Side-chain changes in a minibinder against an HNH endonuclease

The target is an HNH endonuclease from Enterobacterales.

Target sequence: MNLTKGQREAVRLKFGGRCAYCGELLTKRFHVDHVEPVLRNISKNYAMERPENNTLENLYPACIPCNLYKSSCPVELFRERIATQVDVTRRASRSYRTAEAFGLVKPMGNSVVFWFEKYNAGEVSA

Starting binder sequence: SLREFKRAAEELIAELEDAMKNGSDEEAREVAKKAMRILIKELKKYEDSKDYRDYLEFFREQLNDPNMKVHEVLHIMRALLEFLEDYIEDAEN

The two are predicted to dock like this:
């Protein structure tokens, strides 16, 4: 979807000027993300296979790291990937395991709650 | 220059879109790999910037992923093009 500058700015401000996912304050360098993907790699054409998702309501602002990590996956798969990151880090990092062993860090056990979910619930504001 | 990078990104996106429409899945994957190699080379010129490093890391990861999904690569190539357009506009102002 090609956005006007005005439409792009409206997306940037959609959740108080913050990334829809992590809540980081956005600069002008952000990406417009389809929350639910509009394309699937199930046909040769790679055309828009989910056109019902090609709407302004489905466009959320994302910081560069969140946009890259989510890519075009569904938001619930993205949530699952984030939820495993403490375990991934523990397996990959001796320094993380050492810090955890000496009580310098502790996994909080929190559920992944996106900024847009808090914003829509009225729990936060810009 | 960043304008030359933007032009290259536009051409690579068009080539990948054509391969995805008209080629086999394997042909599209090979076009995506070629595109990523070129983008990696260009992105390395700007790796002192965190934003460019983020894209560089993404494409390096995808190039080495045997399960690389072409539509995800295309999606991020388009995101990179938008980023370049914004960056060039700022640099000219």
């Amino acid at each position: 979807m090609n956005l006007t500058k005005g439409q792009r700015e409206a997306v940037r401000l959609k959740f108080g000027g913050r990334c829809a996912y992590c809540g980081e304050l956005l600069t002008k360098r952000f990406h417009v993300d389809h929350v639910e993907p509009v394309l699937r790699n199930i046909s040769k054409n790679y055309a828009m296979e989910r056109p019902e998702n090609n709407t302004l309501e489905n466009l959320y602002p994302a910081c560069i790291p969140c946009n890259l990590y989510k890519s075009s996956c569904p938001v619930e798969l993205f949530r699952e990937r984030i939820a495993t990151q403490v375990d991934v880090t523990r397996r990959a990092s001796r320094s993380y395991r050492t810090a955890e062993a000496f009580g310098l860090v502790k996994p909080m056990g929190n559920s992944v709650v996106f900024w847009f979910e808090k914003y829509n619930a009225g729990e936060v504001s810009a | 220059s960043l304008r030359e990078f933007k032009r290259a990104a536009e051409e690579l996106i068009a080539e990948l879109e054509d391969a995805m429409k008209n080629g086999s899945d394997e042909e599209a994957r090979e076009v995506a790999k070629k595109a990523m190699r070129i983008l990696i080379k260009e992105l390395k010129k700007y790796e002192d910037s965190k934003d460019y490093r983020d894209y560089l890391e993404f494409f390096r990861e995808q190039l080495n992923d045997p399960n690389m999904k072409v539509h995800e690569v295309l999606h991020i190539m388009r995101a990179l093009l938008e980023f370049l357009e914004d960056y060039i506009e700022d640099a000219e102002n």

All structures and binding effects described here are computed predictions, and none has been measured in an experiment.

The first candidate makes the mutation D86G in the starting binder, our initial baseline, and predicted binding is essentially unchanged. Asp86, on the binder's fourth helix, forms a salt bridge with the target's Arg8, while glycine has no side chain and keeps no lasting contact. That bridge appears dispensable, perhaps because the binder's Glu82 also pairs with Arg8. The baseline keeps Asp86.

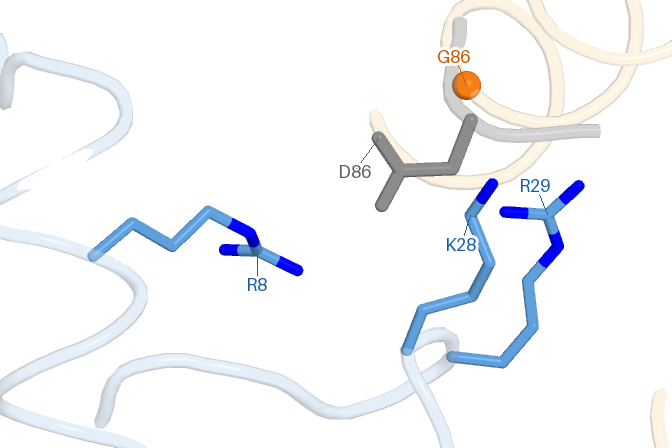
D86G is shown with the old side chain in gray, the new residue in orange, and target residues Arg8, Lys28 and Arg29 in blue. In every panel, a dashed line is a polar contact in that particular model; the text goes by what most predictions agree on, which may be fewer bonds.

D54W/Y55W puts adjacent tryptophans on the binder's third helix. Predicted affinity falls. In the baseline, Asp54 only grazes the target's Ile64, Pro65 and Leu68, whereas Tyr55 rests against Ile64 and Leu68 and hydrogen-bonds to the target's His31. The candidate cannot be placed reliably on the target, so its contacts are unknown. The large rings may crowd this surface, but neither mutation can be blamed separately, and both are dropped.

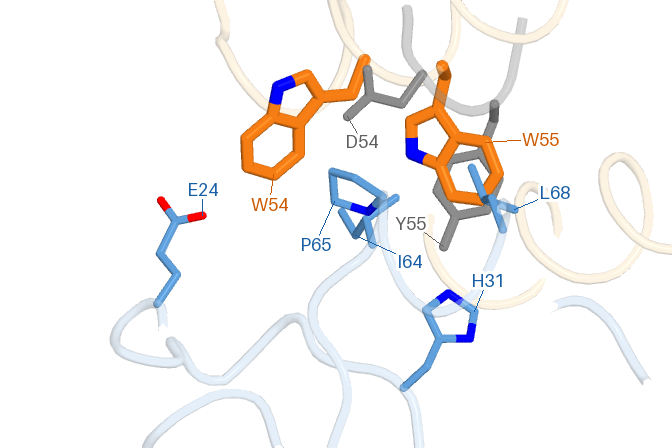
D54W/Y55W with target residues Glu24, His31, Ile64, Pro65 and Leu68.

With Y55K alone, predicted binding is reduced. Lysine replaces the binder's aromatic ring and hydroxyl with a flexible, positively charged chain, and no dependable bound arrangement emerges. A reasonable inference is that lysine cannot match the way tyrosine covers the target's nonpolar Ile64 and Leu68 while also reaching His31. Tyr55 stays.

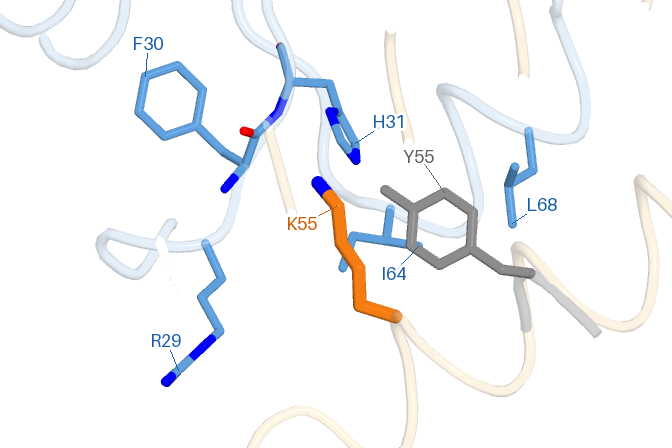
Y55K, overlaid on the baseline's pose, with target residues Arg29, Phe30, His31, Ile64 and Leu68.

The next candidate, E72I/E89L, swaps two glutamates on the fourth helix for hydrophobic residues, and predicted affinity falls. The binder's Glu72 lightly brushes the target's Ser71 and Ser72, and its Glu89 forms a salt bridge with the target's Lys5. Where the replacements sit is uncertain. Nonpolar side chains plausibly suit these polar neighbors poorly, although the cost cannot be divided between them. Neither is kept.

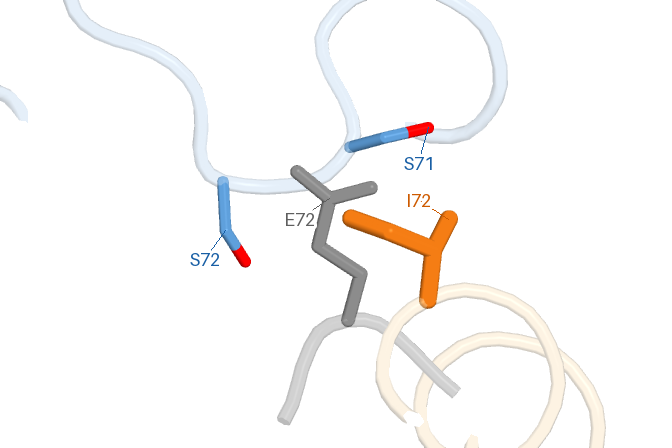
E72I, from the E72I/E89L pair, beside target residues Ser71 and Ser72.

D25E lengthens an acidic side chain on the binder's second helix and leaves predicted binding about the same. Neither aspartate nor glutamate makes a persistent contact with the target from here. An extra methylene group with the same charge presumably has little to act on, and the baseline remains as it is.

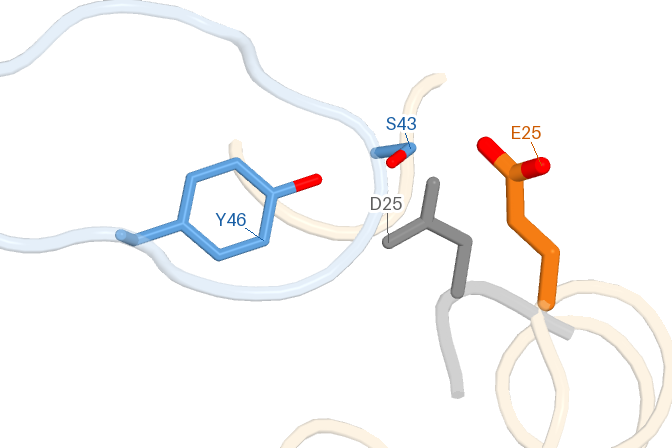
D25E with target residues Ser43 and Tyr46.

D90I, near the end of the fourth helix, reduces predicted binding. The binder's Asp90 lies against the target's Lys28 and forms salt bridges with both Lys28 and Arg29, neighbors in a loop. Isoleucine has no charge to offer them, and the candidate's position on the target is unresolved. This basic loop seems to favor an acidic partner, and Asp90 is retained.

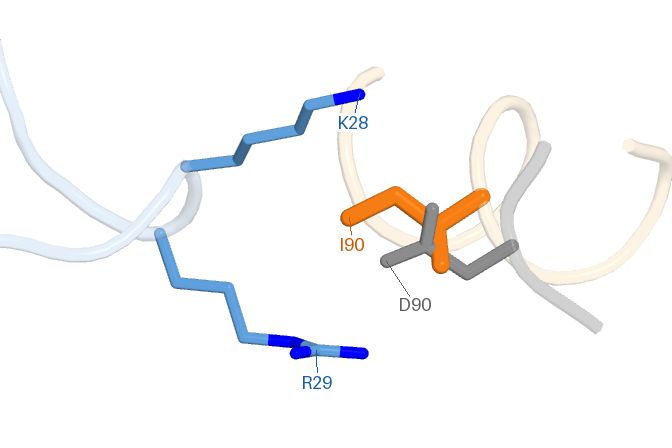
D90I beside target residues Lys28 and Arg29.

I76A shortens a side chain on the fourth helix, and predicted affinity rises sharply. The binder's Ile76 presses against the target's Leu68, which alanine hardly reaches. New contacts appear elsewhere, however. The binder's His75 hydrogen-bonds to both the backbone and the side chain of the target's Asn67, and the binder's Asp54 settles against the target's Pro65.

A likely reading is that isoleucine acts as a wedge, keeping the surrounding residues from seating properly. A hydrophobic contact can look useful in isolation and still cost more than it contributes. The I76A candidate becomes the baseline.

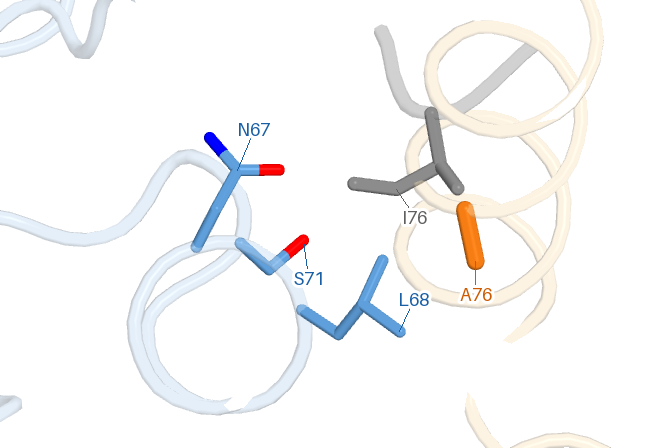
I76A with target residues Asn67, Leu68 and Ser71.

On this baseline, F58Y leaves predicted binding effectively unchanged. Phe58, on the binder's third helix, lies against the target's Leu68 and Tyr69, and tyrosine does the same. The shared aromatic ring probably does the work, with the added hydroxyl tolerated but offering no clear benefit. Phe58 stays.

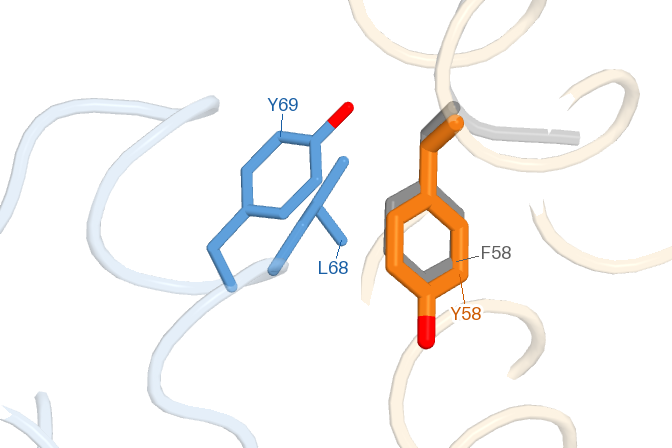
F58Y beside target residues Leu68 and Tyr69.

E82Q replaces an acid on the fourth helix with its neutral amide, and predicted affinity holds roughly level. In the current baseline, the binder's Glu82 leans on the target's His31 and hydrogen-bonds to it, whereas Gln82 has no stable contact. Losing these interactions at little cost suggests that they contribute little on balance, as can happen when water is an equally good partner. The mutation is not carried forward.

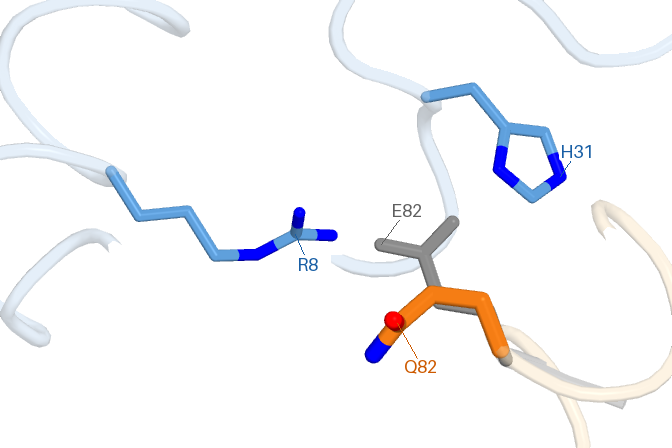
E82Q with target residues Arg8 and His31.

Y55Q comes next, and predicted binding is greatly reduced. Glutamine can form hydrogen bonds, but it lacks the broad ring that the binder's Tyr55 lays against the target's Ile64 and Leu68. With no trustworthy placement for this candidate, we cannot tell whether it reaches the target's His31. Hydrogen-bonding ability alone seems insufficient here, and the baseline stands.

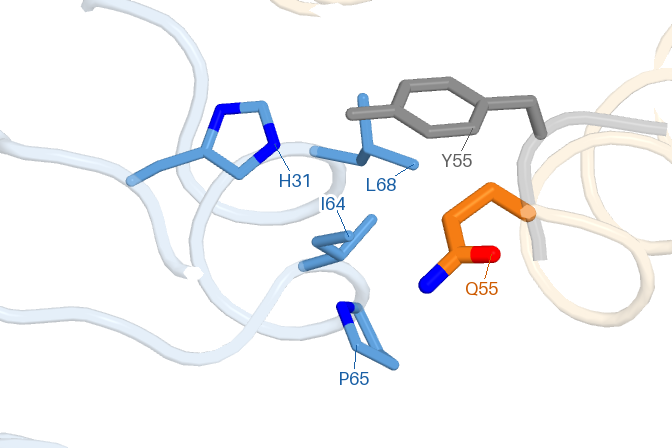
Y55Q with target residues His31, Ile64, Pro65 and Leu68.

Y55E/A79S changes the third and fourth helices together. Predicted affinity falls steeply. The binder's Glu55 keeps tyrosine's hydrogen bond to the target's His31, still meets Ile64 and Leu68, and adds a salt bridge with Arg29. At binder position 79, alanine's contact with His31 gives way to a hydrogen bond from serine to the backbone of the target's Leu68.

These contacts sound favorable and do not explain the loss. The binder also sits differently on the target, so having the same partners need not mean having the same fit. Neither mutation is isolated here, and neither is kept.

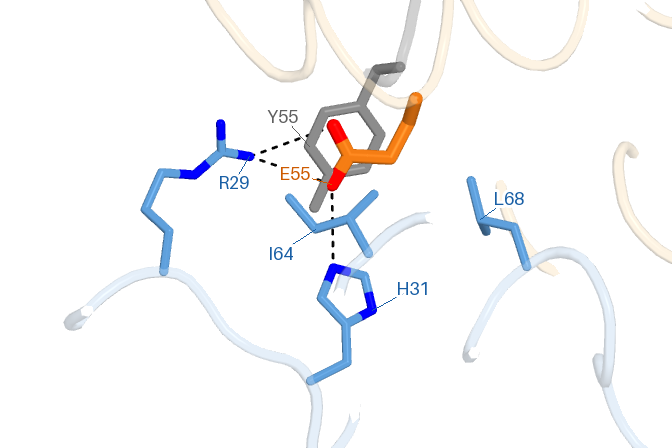
Y55E, from the Y55E/A79S pair, with target residues Arg29, His31, Ile64 and Leu68.

For D51K/A79S, predicted binding is reduced. Lys51, on the binder's third helix, touches the target's Ile64 just as Asp51 does. The binder's Ser79 again gives up alanine's contact with the target's His31, this time hydrogen-bonding to Asn67. The cost could come from the charge reversal, the polar serine or both. Although both candidates containing A79S lose ground, each carries another mutation, so serine's role remains open. The baseline is retained.

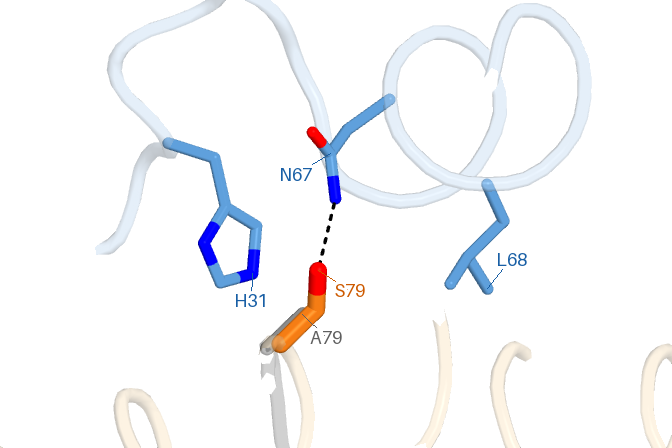
A79S, from the D51K/A79S pair, with target residues His31, Asn67 and Leu68.

A76L puts a larger hydrophobic side chain at binder position 76, and predicted affinity drops by a wide margin. Leucine restores close contact with the target's Leu68, and the binder's Phe58 gains contact with the target's Pro65. Meanwhile, the binder's Glu72 and Ala79 lose their hold on the target's Ser71 and His31, respectively. Leucine and isoleucine both fare much worse than alanine, supporting the idea that bulk here disturbs the seating of the fourth helix. Ala76 stays.

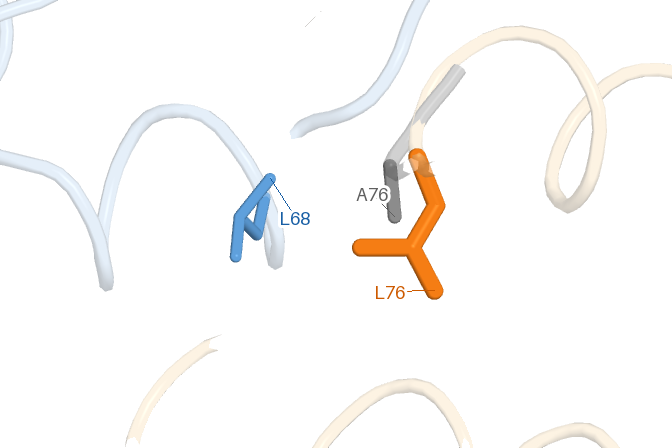
A76L beside target residue Leu68.

With F58I, predicted affinity falls. The binder's Phe58 spans the target's Leu68 and Tyr69, but in this candidate isoleucine reaches only Leu68. Since tyrosine is tolerated at the same position, a flat aromatic ring seems to cover this helical patch better than a shorter, branched side chain, even a hydrophobic one. The mutation is set aside.

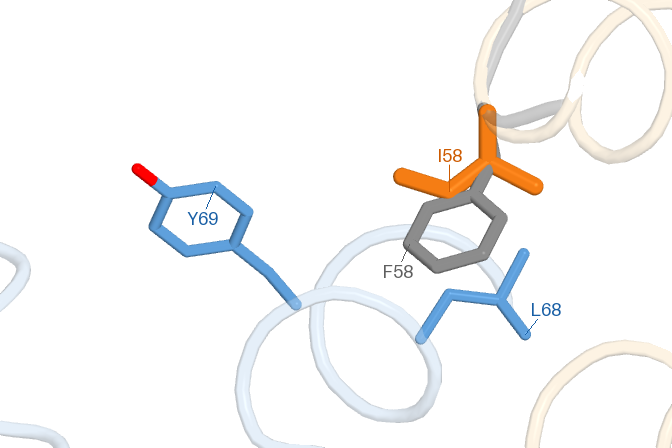
F58I with target residues Leu68 and Tyr69.

D51E makes no appreciable difference to predicted binding. The binder's longer Glu51 preserves aspartate's contact with the target's Ile64 and also reaches Arg29, though without forming a salt bridge. That extra touch apparently adds little, and the baseline keeps Asp51.

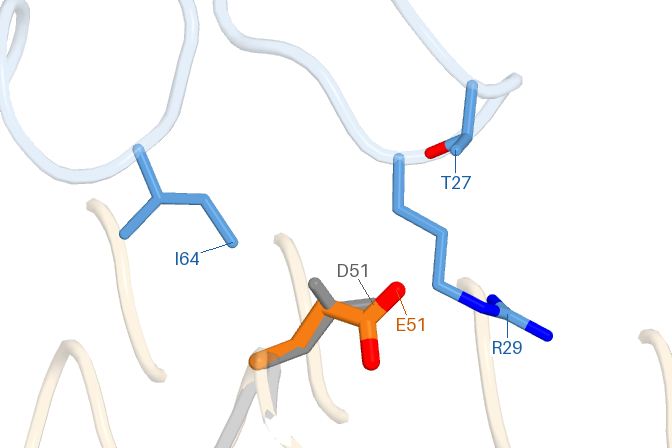
D51E with target residues Thr27, Arg29 and Ile64.

Y55L places a purely hydrophobic side chain at binder position 55, and predicted affinity falls a long way. Leucine still meets the target's Leu68, but it loses tyrosine's contact with Ile64 and has no hydroxyl to offer His31. The binder's neighboring Asp54 also comes away from Ile64. Hydrophobicity alone appears no more adequate here than polarity alone, suggesting that tyrosine's value lies in combining a ring and a hydroxyl at a suitable reach. The baseline keeps Tyr55.

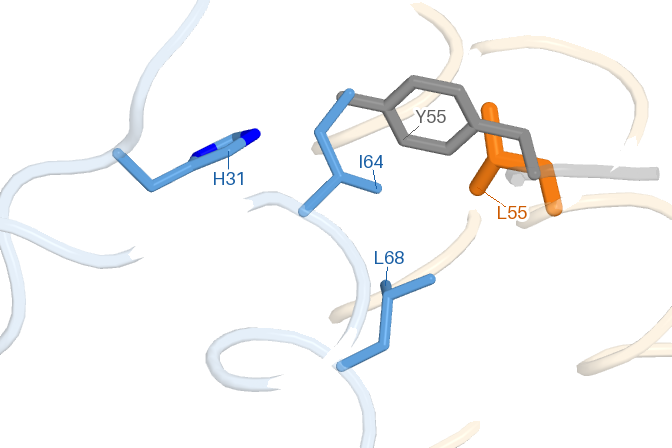
Y55L with target residues His31, Ile64 and Leu68.

In the candidate F58I/D90S, predicted binding is strongly reduced. This time the binder's Ile58 contacts both Leu68 and Tyr69 on the target, as phenylalanine does. Its Ser90, however, only skims the target's Arg29, and aspartate's salt bridges with Lys28 and Arg29 are gone. The loss is larger than with F58I alone, which suggests that removing the charge adds a penalty, in line with D90I. Both mutations are discarded.

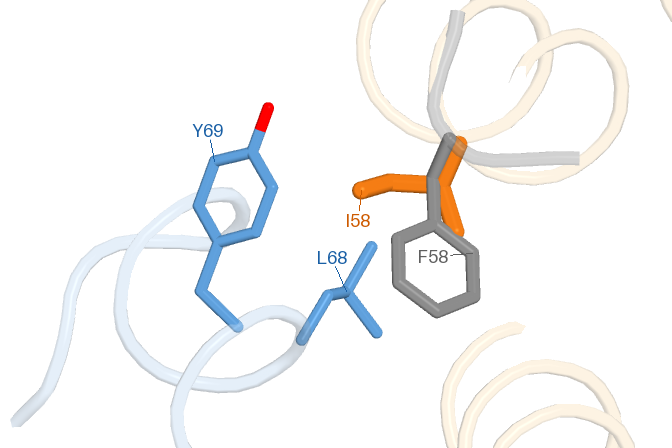
F58I, from the F58I/D90S pair, with target residues Leu68 and Tyr69.

F83Y/Y87E alters two positions a turn apart on the fourth helix, and predicted binding is improved. In the baseline, the binder's Phe83 and Tyr87 both rest against the target's Arg29. Tyr83 keeps that contact and also reaches the target's Ile64, while Glu87 stays alongside Arg29 and adds a salt bridge to it. The binder's Asp86 now leans on Arg29 too.

Another acid beside the basic loop is a plausible source of the gain, as is the wider contact at position 83, but neither mutation appears alone, so the credit belongs to the pair. Both enter the baseline.

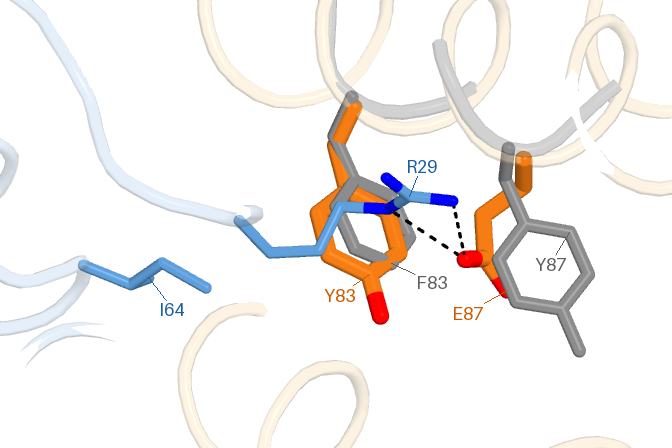
F83Y/Y87E with target residues Arg29 and Ile64.

The best design overall is the starting binder with I76A/F83Y/Y87E. Its predicted binding is greatly improved over the start, and its interface is modelled with confidence.

Final binder sequence: SLREFKRAAEELIAELEDAMKNGSDEEAREVAKKAMRILIKELKKYEDSKDYRDYLEFFREQLNDPNMKVHEVLHAMRALLEYLEDEIEDAEN

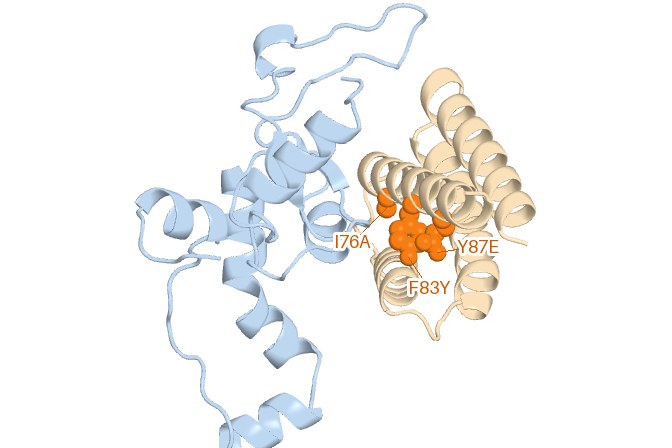
The whole final complex, with the target in pale blue, the binder in pale orange, and the side chains changed by I76A/F83Y/Y87E as orange spheres.

Against this target, the predictions favor a binder that covers the helical patch of Ile64, Leu68 and Tyr69 with aromatic rings from its third helix. Binder position 55 prefers tyrosine, which also hydrogen-bonds to the target's His31, and every candidate that replaces it loses predicted affinity. Position 58 accepts phenylalanine or tyrosine but does less well with isoleucine.

On the binder's fourth helix, the predictions favor a small side chain at position 76, where alanine seems to let His75 reach the target's Asn67. Farther along, they favor acids facing the target's Lys28 and Arg29, namely Asp90 and, in combination with Tyr83, Glu87. The binder's acids at positions 82 and 86 each look dispensable in the backgrounds tested, and positions 25 and 51 take either aspartate or glutamate. The changes to avoid, on these predictions, are replacing Tyr55, giving up the ring at 58, removing the charge at 90, and putting a bulky hydrophobic side chain at 76.